An antibody binding the HPr family phosphocarrier protein of Butyricicoccus faced a mixed chemical problem. The site combined exposed hydrocarbon side chains with polar groups, and covering the former risked stripping water from the latter without supplying new hydrogen-bond partners. All structures and binding effects described here came from calculation, not experiment.

Target sequence: KKEVPIQMITIEHTVSESVFVHAQVAAELTQKIKPLSSTVRLVKDNASVDANSILSIIGMSIKGGDHISFILSGDSEKQDAKTLSAYLSEKL

Starting antibody Fv: VH: EVQLVESGGGLVQPGRSLRLSCTTSGFTFSDYLMSWFRQAPGKGLEWVGFIVSTEGITTAEYAAFVKGRFTISRDDSRSIAYLQMTSLKPEDTAVYYCSRLEFGENGDFYWGQGTLVTVSS VL: DILMTQTPLSLSVTPGQPASISCKSSQSLVASKTRTFLYWYLQKPGQSPQLLIYEASKRYSGVPERFSGSGSGTDFTLKIRRVEAEDVGVYYCMQLAGNSYTFGQGTKVEIK

Predicted structure:
Amino acid sequence: KKEVPIQMITIEHTVSESVFVHAQVAAELTQKIKPLSSTVRLVKDNASVDANSILSIIGMSIKGGDHISFILSGDSEKQDAKTLSAYLSEKL
Amino acid sequence: EVQLVESGGGLVQPGRSLRLSCTTSGFTFSDYLMSWFRQAPGKGLEWVGFIVSTEGITTAEYAAFVKGRFTISRDDSRSIAYLQMTSLKPEDTAVYYCSRLEFGENGDFYWGQGTLVTVSS
Amino acid sequence: DILMTQTPLSLSVTPGQPASISCKSSQSLVASKTRTFLYWYLQKPGQSPQLLIYEASKRYSGVPERFSGSGSGTDFTLKIRRVEAEDVGVYYCMQLAGNSYTFGQGTKVEIK
């Protein structure tokens, strides 16, 4: 019988100095994450929130220069991590 | 000066529909997340939902009690937010407020004066 | 959804005396040692709600020092060291640990 191991991929990202994550940026981020099949959590300062929650992302008070990470978990986590990394490099 | 003015409230029968408007001025409306809250007579505050736009795409989220009966929309060109309510029930009787989420600190809202909706036979 | 329960629902206080309001959540609101998604609001008579405390213990700009928030996990407290006439109204706790705002039932504070 096949067992599915628990696995995760962590993406580390430093936010561009010009960025402040307010409602529009949080909404854009969730729009990129929602189509992914992975469960995605956003981490800052050891606090973890659901990366699909616009309100929780806003509450994290993310600004330029902050170090954040995303934890992806699921069958497509490798491809989803590549997709998200590309977005982060381009926009955040 | 920032202004948010709700309108469209009134007396309606159960099962009917009503559209509320939130007319805004004094700020760049398209930059902001807009929320609807309500407060039944003698009761506490209750969040109804929010709407935000980015790159021409809108996202709306709703409280669980809405169950598909309400729709939030916005017209960024006219700086108006809407709350379309359908299948109204007596328990939907409340003063409805629109609000603008401020930048910086989550939970800081700029509020309108409210509009009363009464759902009664 | 995360349920928020406030006690007491009503409180009559002699001017100058302390007041204390409890808020309990059905799930932890603590995101880290420094991040807690618990907020306190005051709705004065005839007015819109105003933010008093964010992240459980941080006073919002312009809020008098007599207001303080504390607590962790699922148990939170708002204290008013010396209640003044302008402090009357309904106090609400609110959470933002999910993709929703959920308020407690409110605590009406009156001067006796």

Numbering is sequential along each chain. Antibody residues are labelled heavy or light, and all others belong to the target. Each mutant was made from, and compared with, the best design so far.

## Mutant 1

Heavy Gly56Glu with light Leu96Ile was predicted to be beneficial, and both replacements were kept. Heavy position 56 made no steady contact either way. Light Leu96 had packed against Leu55, whereas isoleucine only grazed Leu55, Ser56 and Gly59. Heavy Ile57 gained contact with Ala27, but these changes did not clearly explain the improvement.

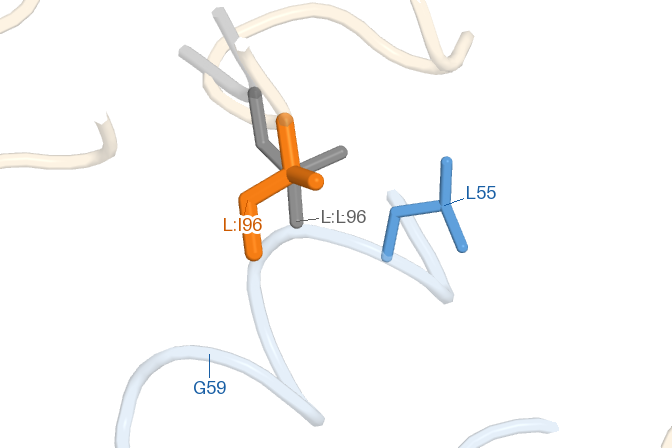
Light Leu96Ile near Leu55 and Gly59, with the old side chain gray, the new one orange and target residues blue. These views use one predicted model apiece and draw its polar contacts as dashes; the discussion ignores those that don't recur across predictions.

## Mutant 2

Heavy Leu101Phe with light Asn99Gly was predicted to be deleterious and was discarded. The phenylalanine lost leucine's packing against Ile58, while glycine, having no side chain, gave up asparagine's packing and hydrogen bond with Ser53. Either loss could have been responsible.

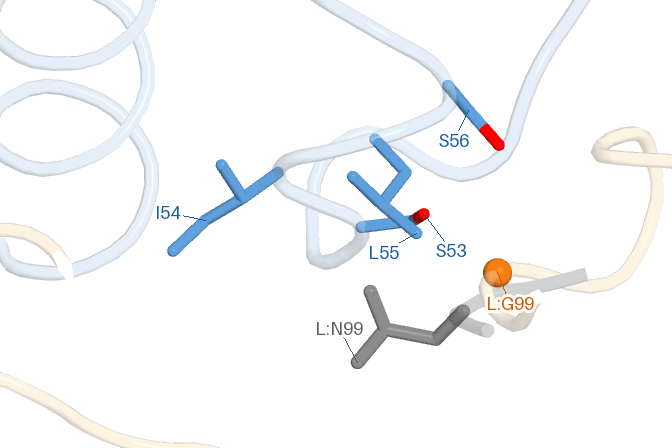
Light Asn99Gly beside Ser53, Ile54, Leu55 and Ser56.

## Mutant 3

Heavy Thr59Ile/Phe103Ile with light Ser32His was predicted to be beneficial and became the best design so far. Heavy Ile59 extended threonine's contact with Ile54 to Ala27 and Gln31, and heavy Ile103 reached Phe20 as well as His22. Light His32 lost serine's contact with Ala47. Broader nonpolar packing plausibly helped, although no replacement was tested alone.

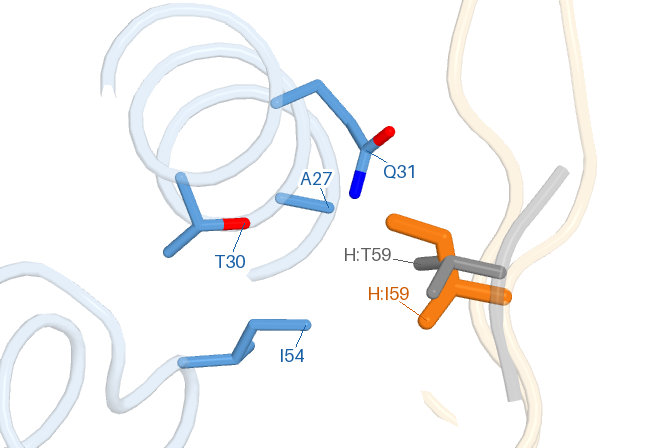
Heavy Thr59Ile among Ala27, Thr30, Gln31 and Ile54.

## Mutant 4

For heavy Asp31Pro/Ile59Tyr with light Arg35Lys, the predicted effect was beneficial, and all three were carried forward. Heavy Pro31, like aspartate, only skimmed the target, and heavy Tyr59 retained only the Ile54 contact. Light Lys35 still lay against Ala47 and Met60 but lacked arginine's hydrogen bond to the Gly59 backbone.

The gain may have been indirect: heavy Ser30 and heavy Thr54 formed hydrogen bonds with Gln24 and Glu28, respectively, and heavy Glu55 no longer sat near the like-charged Glu28.

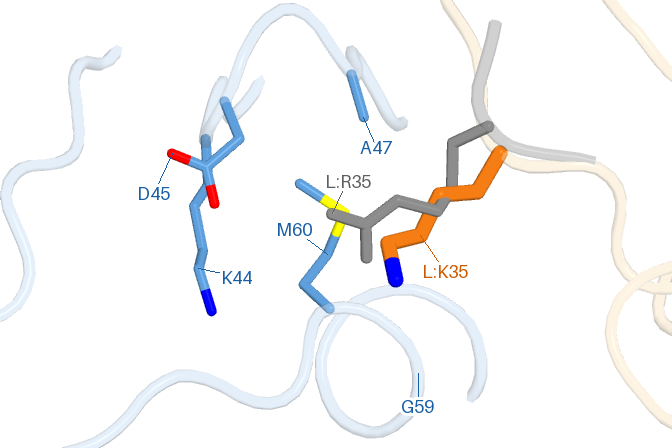
Light Arg35Lys with Lys44, Asp45, Ala47, Gly59 and Met60.

## Mutant 5

Heavy Pro31Asp with light Gly98Tyr/Asn99Glu was predicted to be strongly deleterious and was rejected. No reliable binding geometry emerged. Previously, light Gly98 had made a backbone hydrogen bond with Ser53, and light Asn99 had bonded to the backbone of Asn52, Ile54 and Leu55. Larger side chains may have disrupted that close fit.

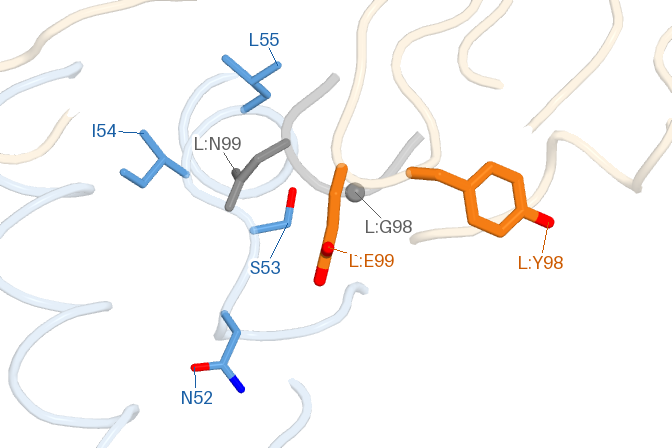
Light Gly98Tyr/Asn99Glu, laid onto the earlier design's pose, beside Asn52, Ser53, Ile54 and Leu55.

## Mutant 6

Heavy Pro31Val/Phe50Asn was dropped after a strongly deleterious prediction. Valine gained packing with His22 and Gln24 and a backbone hydrogen bond to the latter. However, heavy Phe50 had covered Ile54 and Leu55, and the small, polar asparagine scarcely reached Leu55. Losing this hydrophobic cover was the likelier cause.

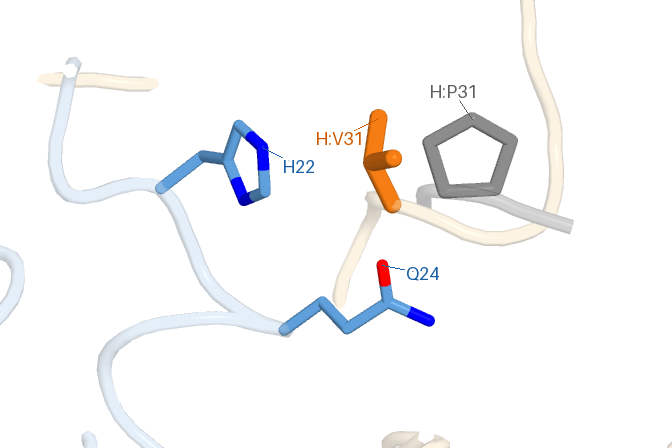
Heavy Pro31Val beside His22 and Gln24.

## Mutant 7

Heavy Ile103Lys with light Ile96Val was predicted to be neutral and was not adopted. Lysine leaned on His22, which isoleucine now only brushed. Valine preserved light Ile96's packing against Leu55, suggesting that a smaller aliphatic group sufficed. Heavy Thr54 lost its bond to Glu28 without evident net cost.

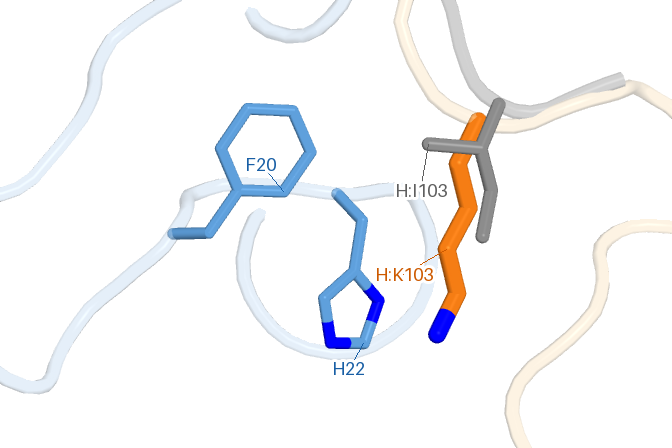
Heavy Ile103Lys near Phe20 and His22.

## Mutant 8

The prediction for heavy Pro31Val with light Lys33Arg/Ser100Lys was neutral, leaving the best design so far unchanged. Heavy Val31 gained packing on His22, light Arg33 added a backbone hydrogen bond with Ser48, and light position 100 remained marginal to Leu55. Tolerance of valine here pointed to heavy Phe50Asn as the problem in mutant 6.

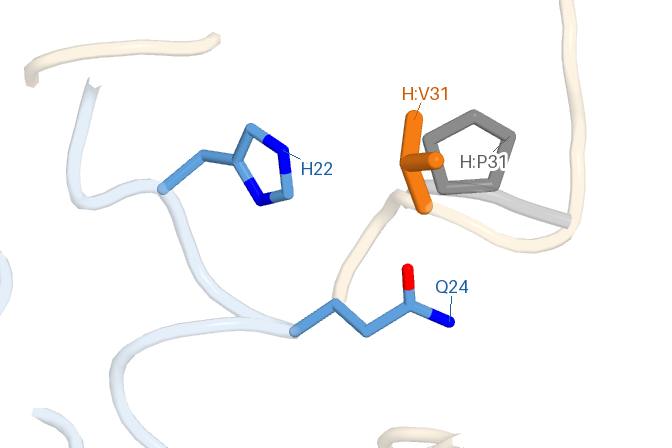
Heavy Pro31Val with His22 and Gln24.

## Mutant 9

Light Phe37Tyr/Asn99Arg was predicted to be strongly deleterious and was discarded. Its placement on the target was uncertain. Light Phe37 had rested on Val49, Ser56 and Gly59, where an added hydroxyl might fit poorly, and arginine was probably too long to reproduce light Asn99's backbone bonds.

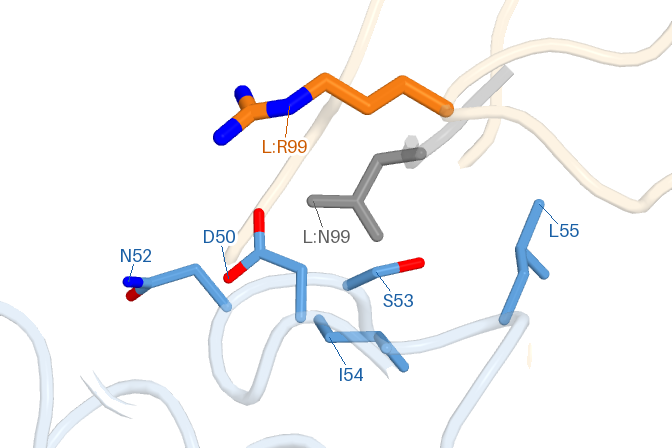
Light Asn99Arg with Asp50, Asn52, Ser53, Ile54 and Leu55.

## Mutant 10

Light Ile96Thr/Ser100Asn gave a deleterious prediction and was not kept. Light position 100 stayed peripheral, but threonine largely lost isoleucine's contact with Leu55, and light Gly98 lost its bond to Ser53. Because the similarly shaped valine had been tolerated, threonine's polarity was a reasonable suspect.

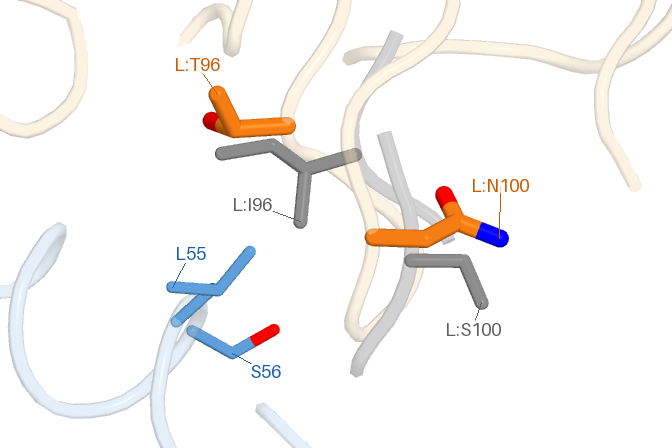
Light Ile96Thr/Ser100Asn near Leu55 and Ser56.

## Mutant 11

Light Lys33Arg/Phe37Leu was predicted to be neutral and was set aside. Leucine kept phenylalanine's contacts with Ser56 and Gly59 but not Val49. Light Arg33 and light Lys35 gained backbone bonds with Ser48, and light Thr34 bonded to Arg41, perhaps compensating for the lost ring.

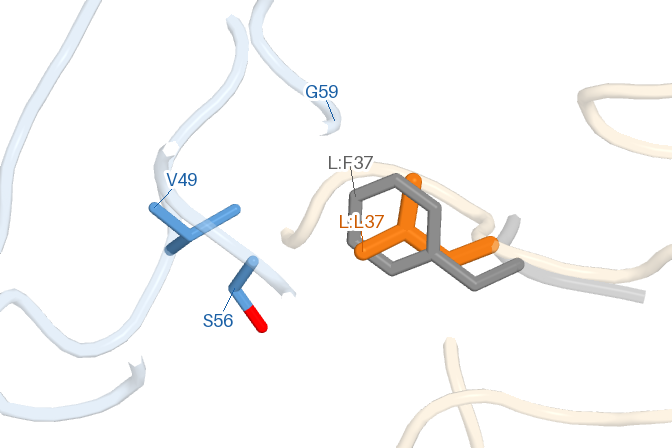
Light Phe37Leu facing Val49, Ser56 and Gly59.

## Mutant 12

A deleterious effect was predicted for heavy Glu102Leu with light Thr34Leu, and neither was retained. Neither original residue had made steady contact, and of the leucines only light Leu34 even grazed the target, at Arg41, Ser48 and Val49. Heavy Glu55 approached Glu28 again, a possible source of repulsion, but the cause remained unclear.

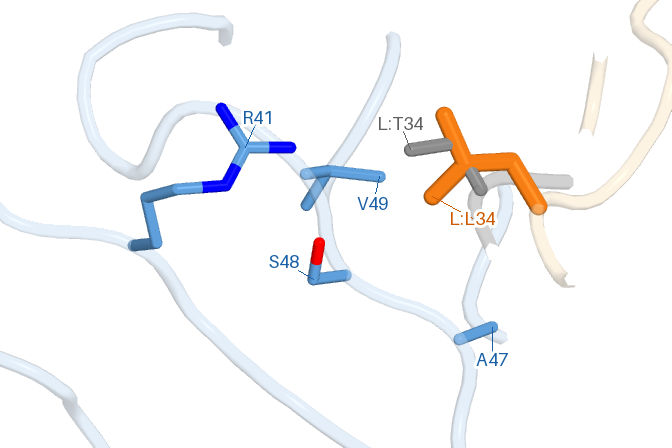
Light Thr34Leu near Arg41, Ala47, Ser48 and Val49.

## Mutant 13

Light Gly98Pro/Tyr101Phe was predicted to be deleterious and was rejected. Proline maintained the backbone bond with Ser53, and phenylalanine still packed against Leu55, so these contacts did not explain the result. Backbone strain or loss of the tyrosine hydroxyl might have contributed.

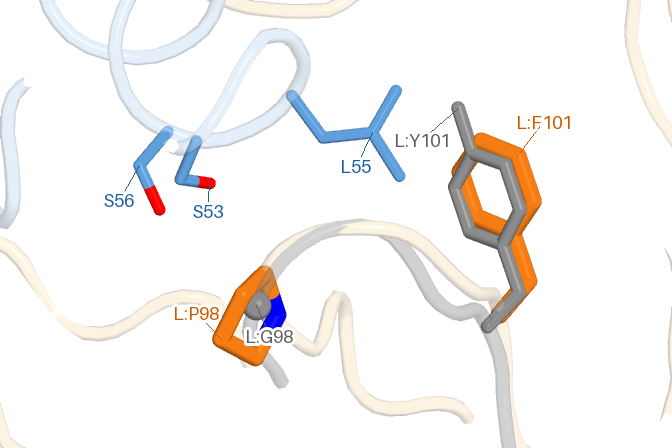
Light Gly98Pro/Tyr101Phe beside Ser53, Leu55 and Ser56.

## Mutant 14

Heavy Asn106Asp with light Phe37Asp was also discarded as deleterious in the prediction. Heavy Asn106 had touched Gly59 and bonded to the Leu55 backbone, whereas aspartate, lacking the amide's donor group, did neither. Light Asp37 exchanged the ring's packing for a hydrogen bond to Ser56. This uncharged surface probably offered little compensation for desolvating carboxylates.

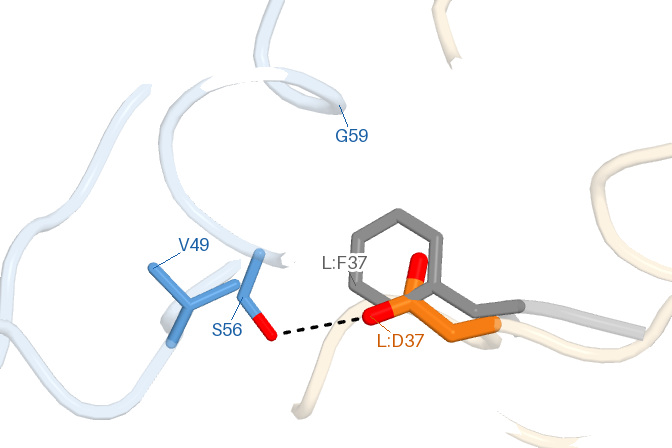
Light Phe37Asp facing Val49, Ser56 and Gly59.

## Mutant 15

Heavy Thr54Val with light Lys33Glu/Phe37Leu was predicted to be deleterious and went no further. Valine packed against Gln24, Ala27 and Glu28 but could not supply threonine's hydrogen bond. Light Glu33 lost lysine's faint contacts, and light Leu37 held only Ser56, without the compensating bonds of mutant 11. Several small losses may have accumulated.

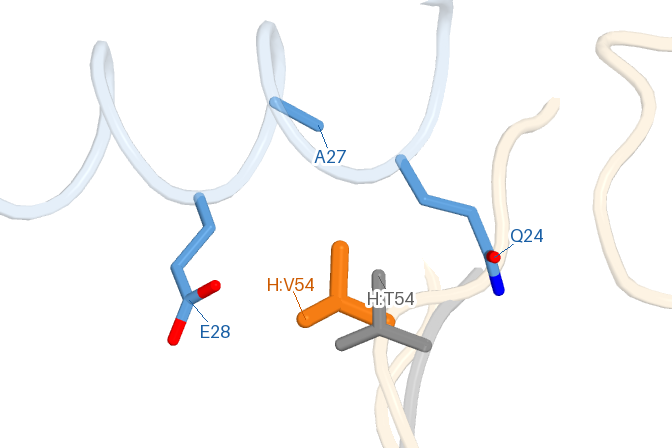
Heavy Thr54Val against Gln24, Ala27 and Glu28.

## Mutant 16

The predicted effect of heavy Phe50His/Thr54His was strongly deleterious, and the pair was dropped. Heavy His54 preserved threonine's packing and its bond to Glu28. Heavy His50 kept Leu55 but lost Ile54, as did heavy Tyr59, suggesting that a smaller, polar ring covered this hydrophobic patch poorly.

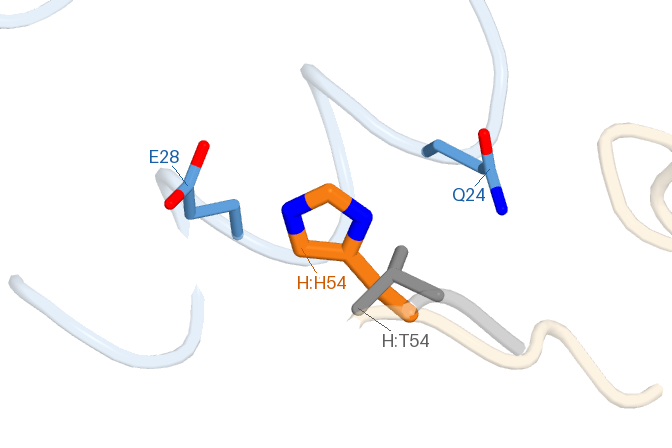
Heavy Thr54His beside Gln24 and Glu28.

## Mutant 17

Heavy Phe50Tyr/Tyr59Val with light Ile96Lys was predicted to be strongly deleterious and was not adopted. Both heavy replacements preserved their positions' contacts, whereas lysine lost isoleucine's packing on Leu55. Placing a charge beside that leucine was probably costly, although a penalty from the heavy Tyr50 hydroxyl could not be excluded.

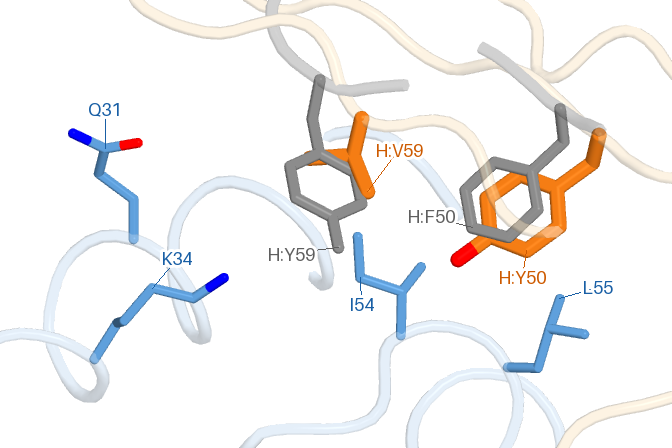
Heavy Phe50Tyr/Tyr59Val with Gln31, Lys34, Ile54 and Leu55.

## Mutant 18

Heavy Ser53Gly with light Asn99Phe drew a strongly deleterious prediction and was rejected. No dependable complex was obtained. Heavy Ser53 had made a backbone hydrogen bond with Gln24, and phenylalanine could not supply the amide bonds of light Asn99 to the target backbone. Every replacement of that asparagine had accompanied a decline, although none was made alone.

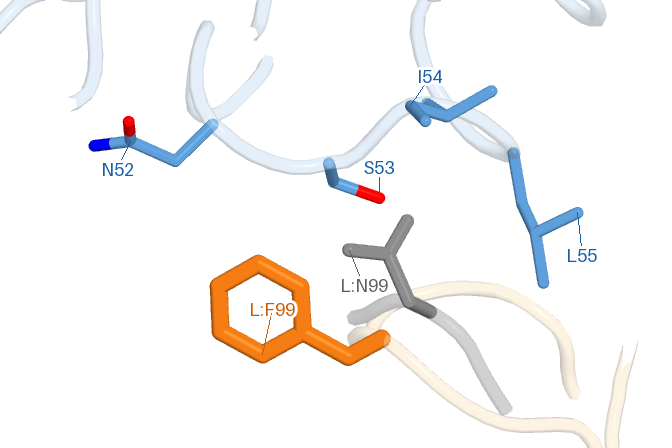
Light Asn99Phe beside Asn52, Ser53, Ile54 and Leu55.

## What the target favored

Mutant 4 was the best design overall, combining heavy Asp31Pro/Gly56Glu/Thr59Tyr/Phe103Ile with light Ser32His/Arg35Lys/Leu96Ile. It was predicted to bind far better than the starting antibody, through a confidently modelled interface.

Final sequence: VH: EVQLVESGGGLVQPGRSLRLSCTTSGFTFSPYLMSWFRQAPGKGLEWVGFIVSTEEITYAEYAAFVKGRFTISRDDSRSIAYLQMTSLKPEDTAVYYCSRLEIGENGDFYWGQGTLVTVSS VL: DILMTQTPLSLSVTPGQPASISCKSSQSLVAHKTKTFLYWYLQKPGQSPQLLIYEASKRYSGVPERFSGSGSGTDFTLKIRRVEAEDVGVYYCMQIAGNSYTFGQGTKVEIK

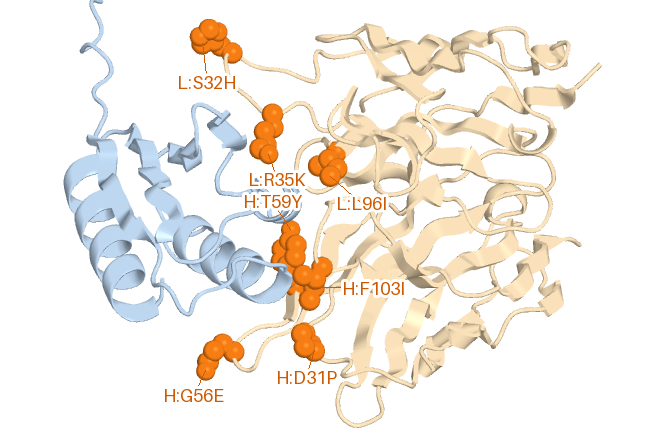
The final complex, with the target pale blue, the antibody pale orange and side chains that differ from the start shown as orange spheres.

The predictions favored a hydrophobic cover over Ile54, Leu55 and Ile58: phenylalanine at heavy 50, isoleucine or valine at light 96, tyrosine at heavy 59 and light 101, and leucine at heavy 101. Beside it, Val49, Ser56 and Gly59 suited a nonpolar residue at light 37, most dependably phenylalanine.

They also favored compact, neutral partners for the target backbone, above all light Asn99, supported by light Gly98 and heavy Asn106. The helix bearing Gln24 and Glu28 was held by heavy Ser30, Val52, Ser53, Thr54 and Ile57, while heavy positions 31 and 103 and light positions 33 and 100 allowed some variation.

Although these preferences were inferred from combined replacements, the predictions argued against polar or charged groups at heavy 50 and light 37 and 96, against replacing light Asn99, and possibly against bringing an acidic side chain close to Glu28.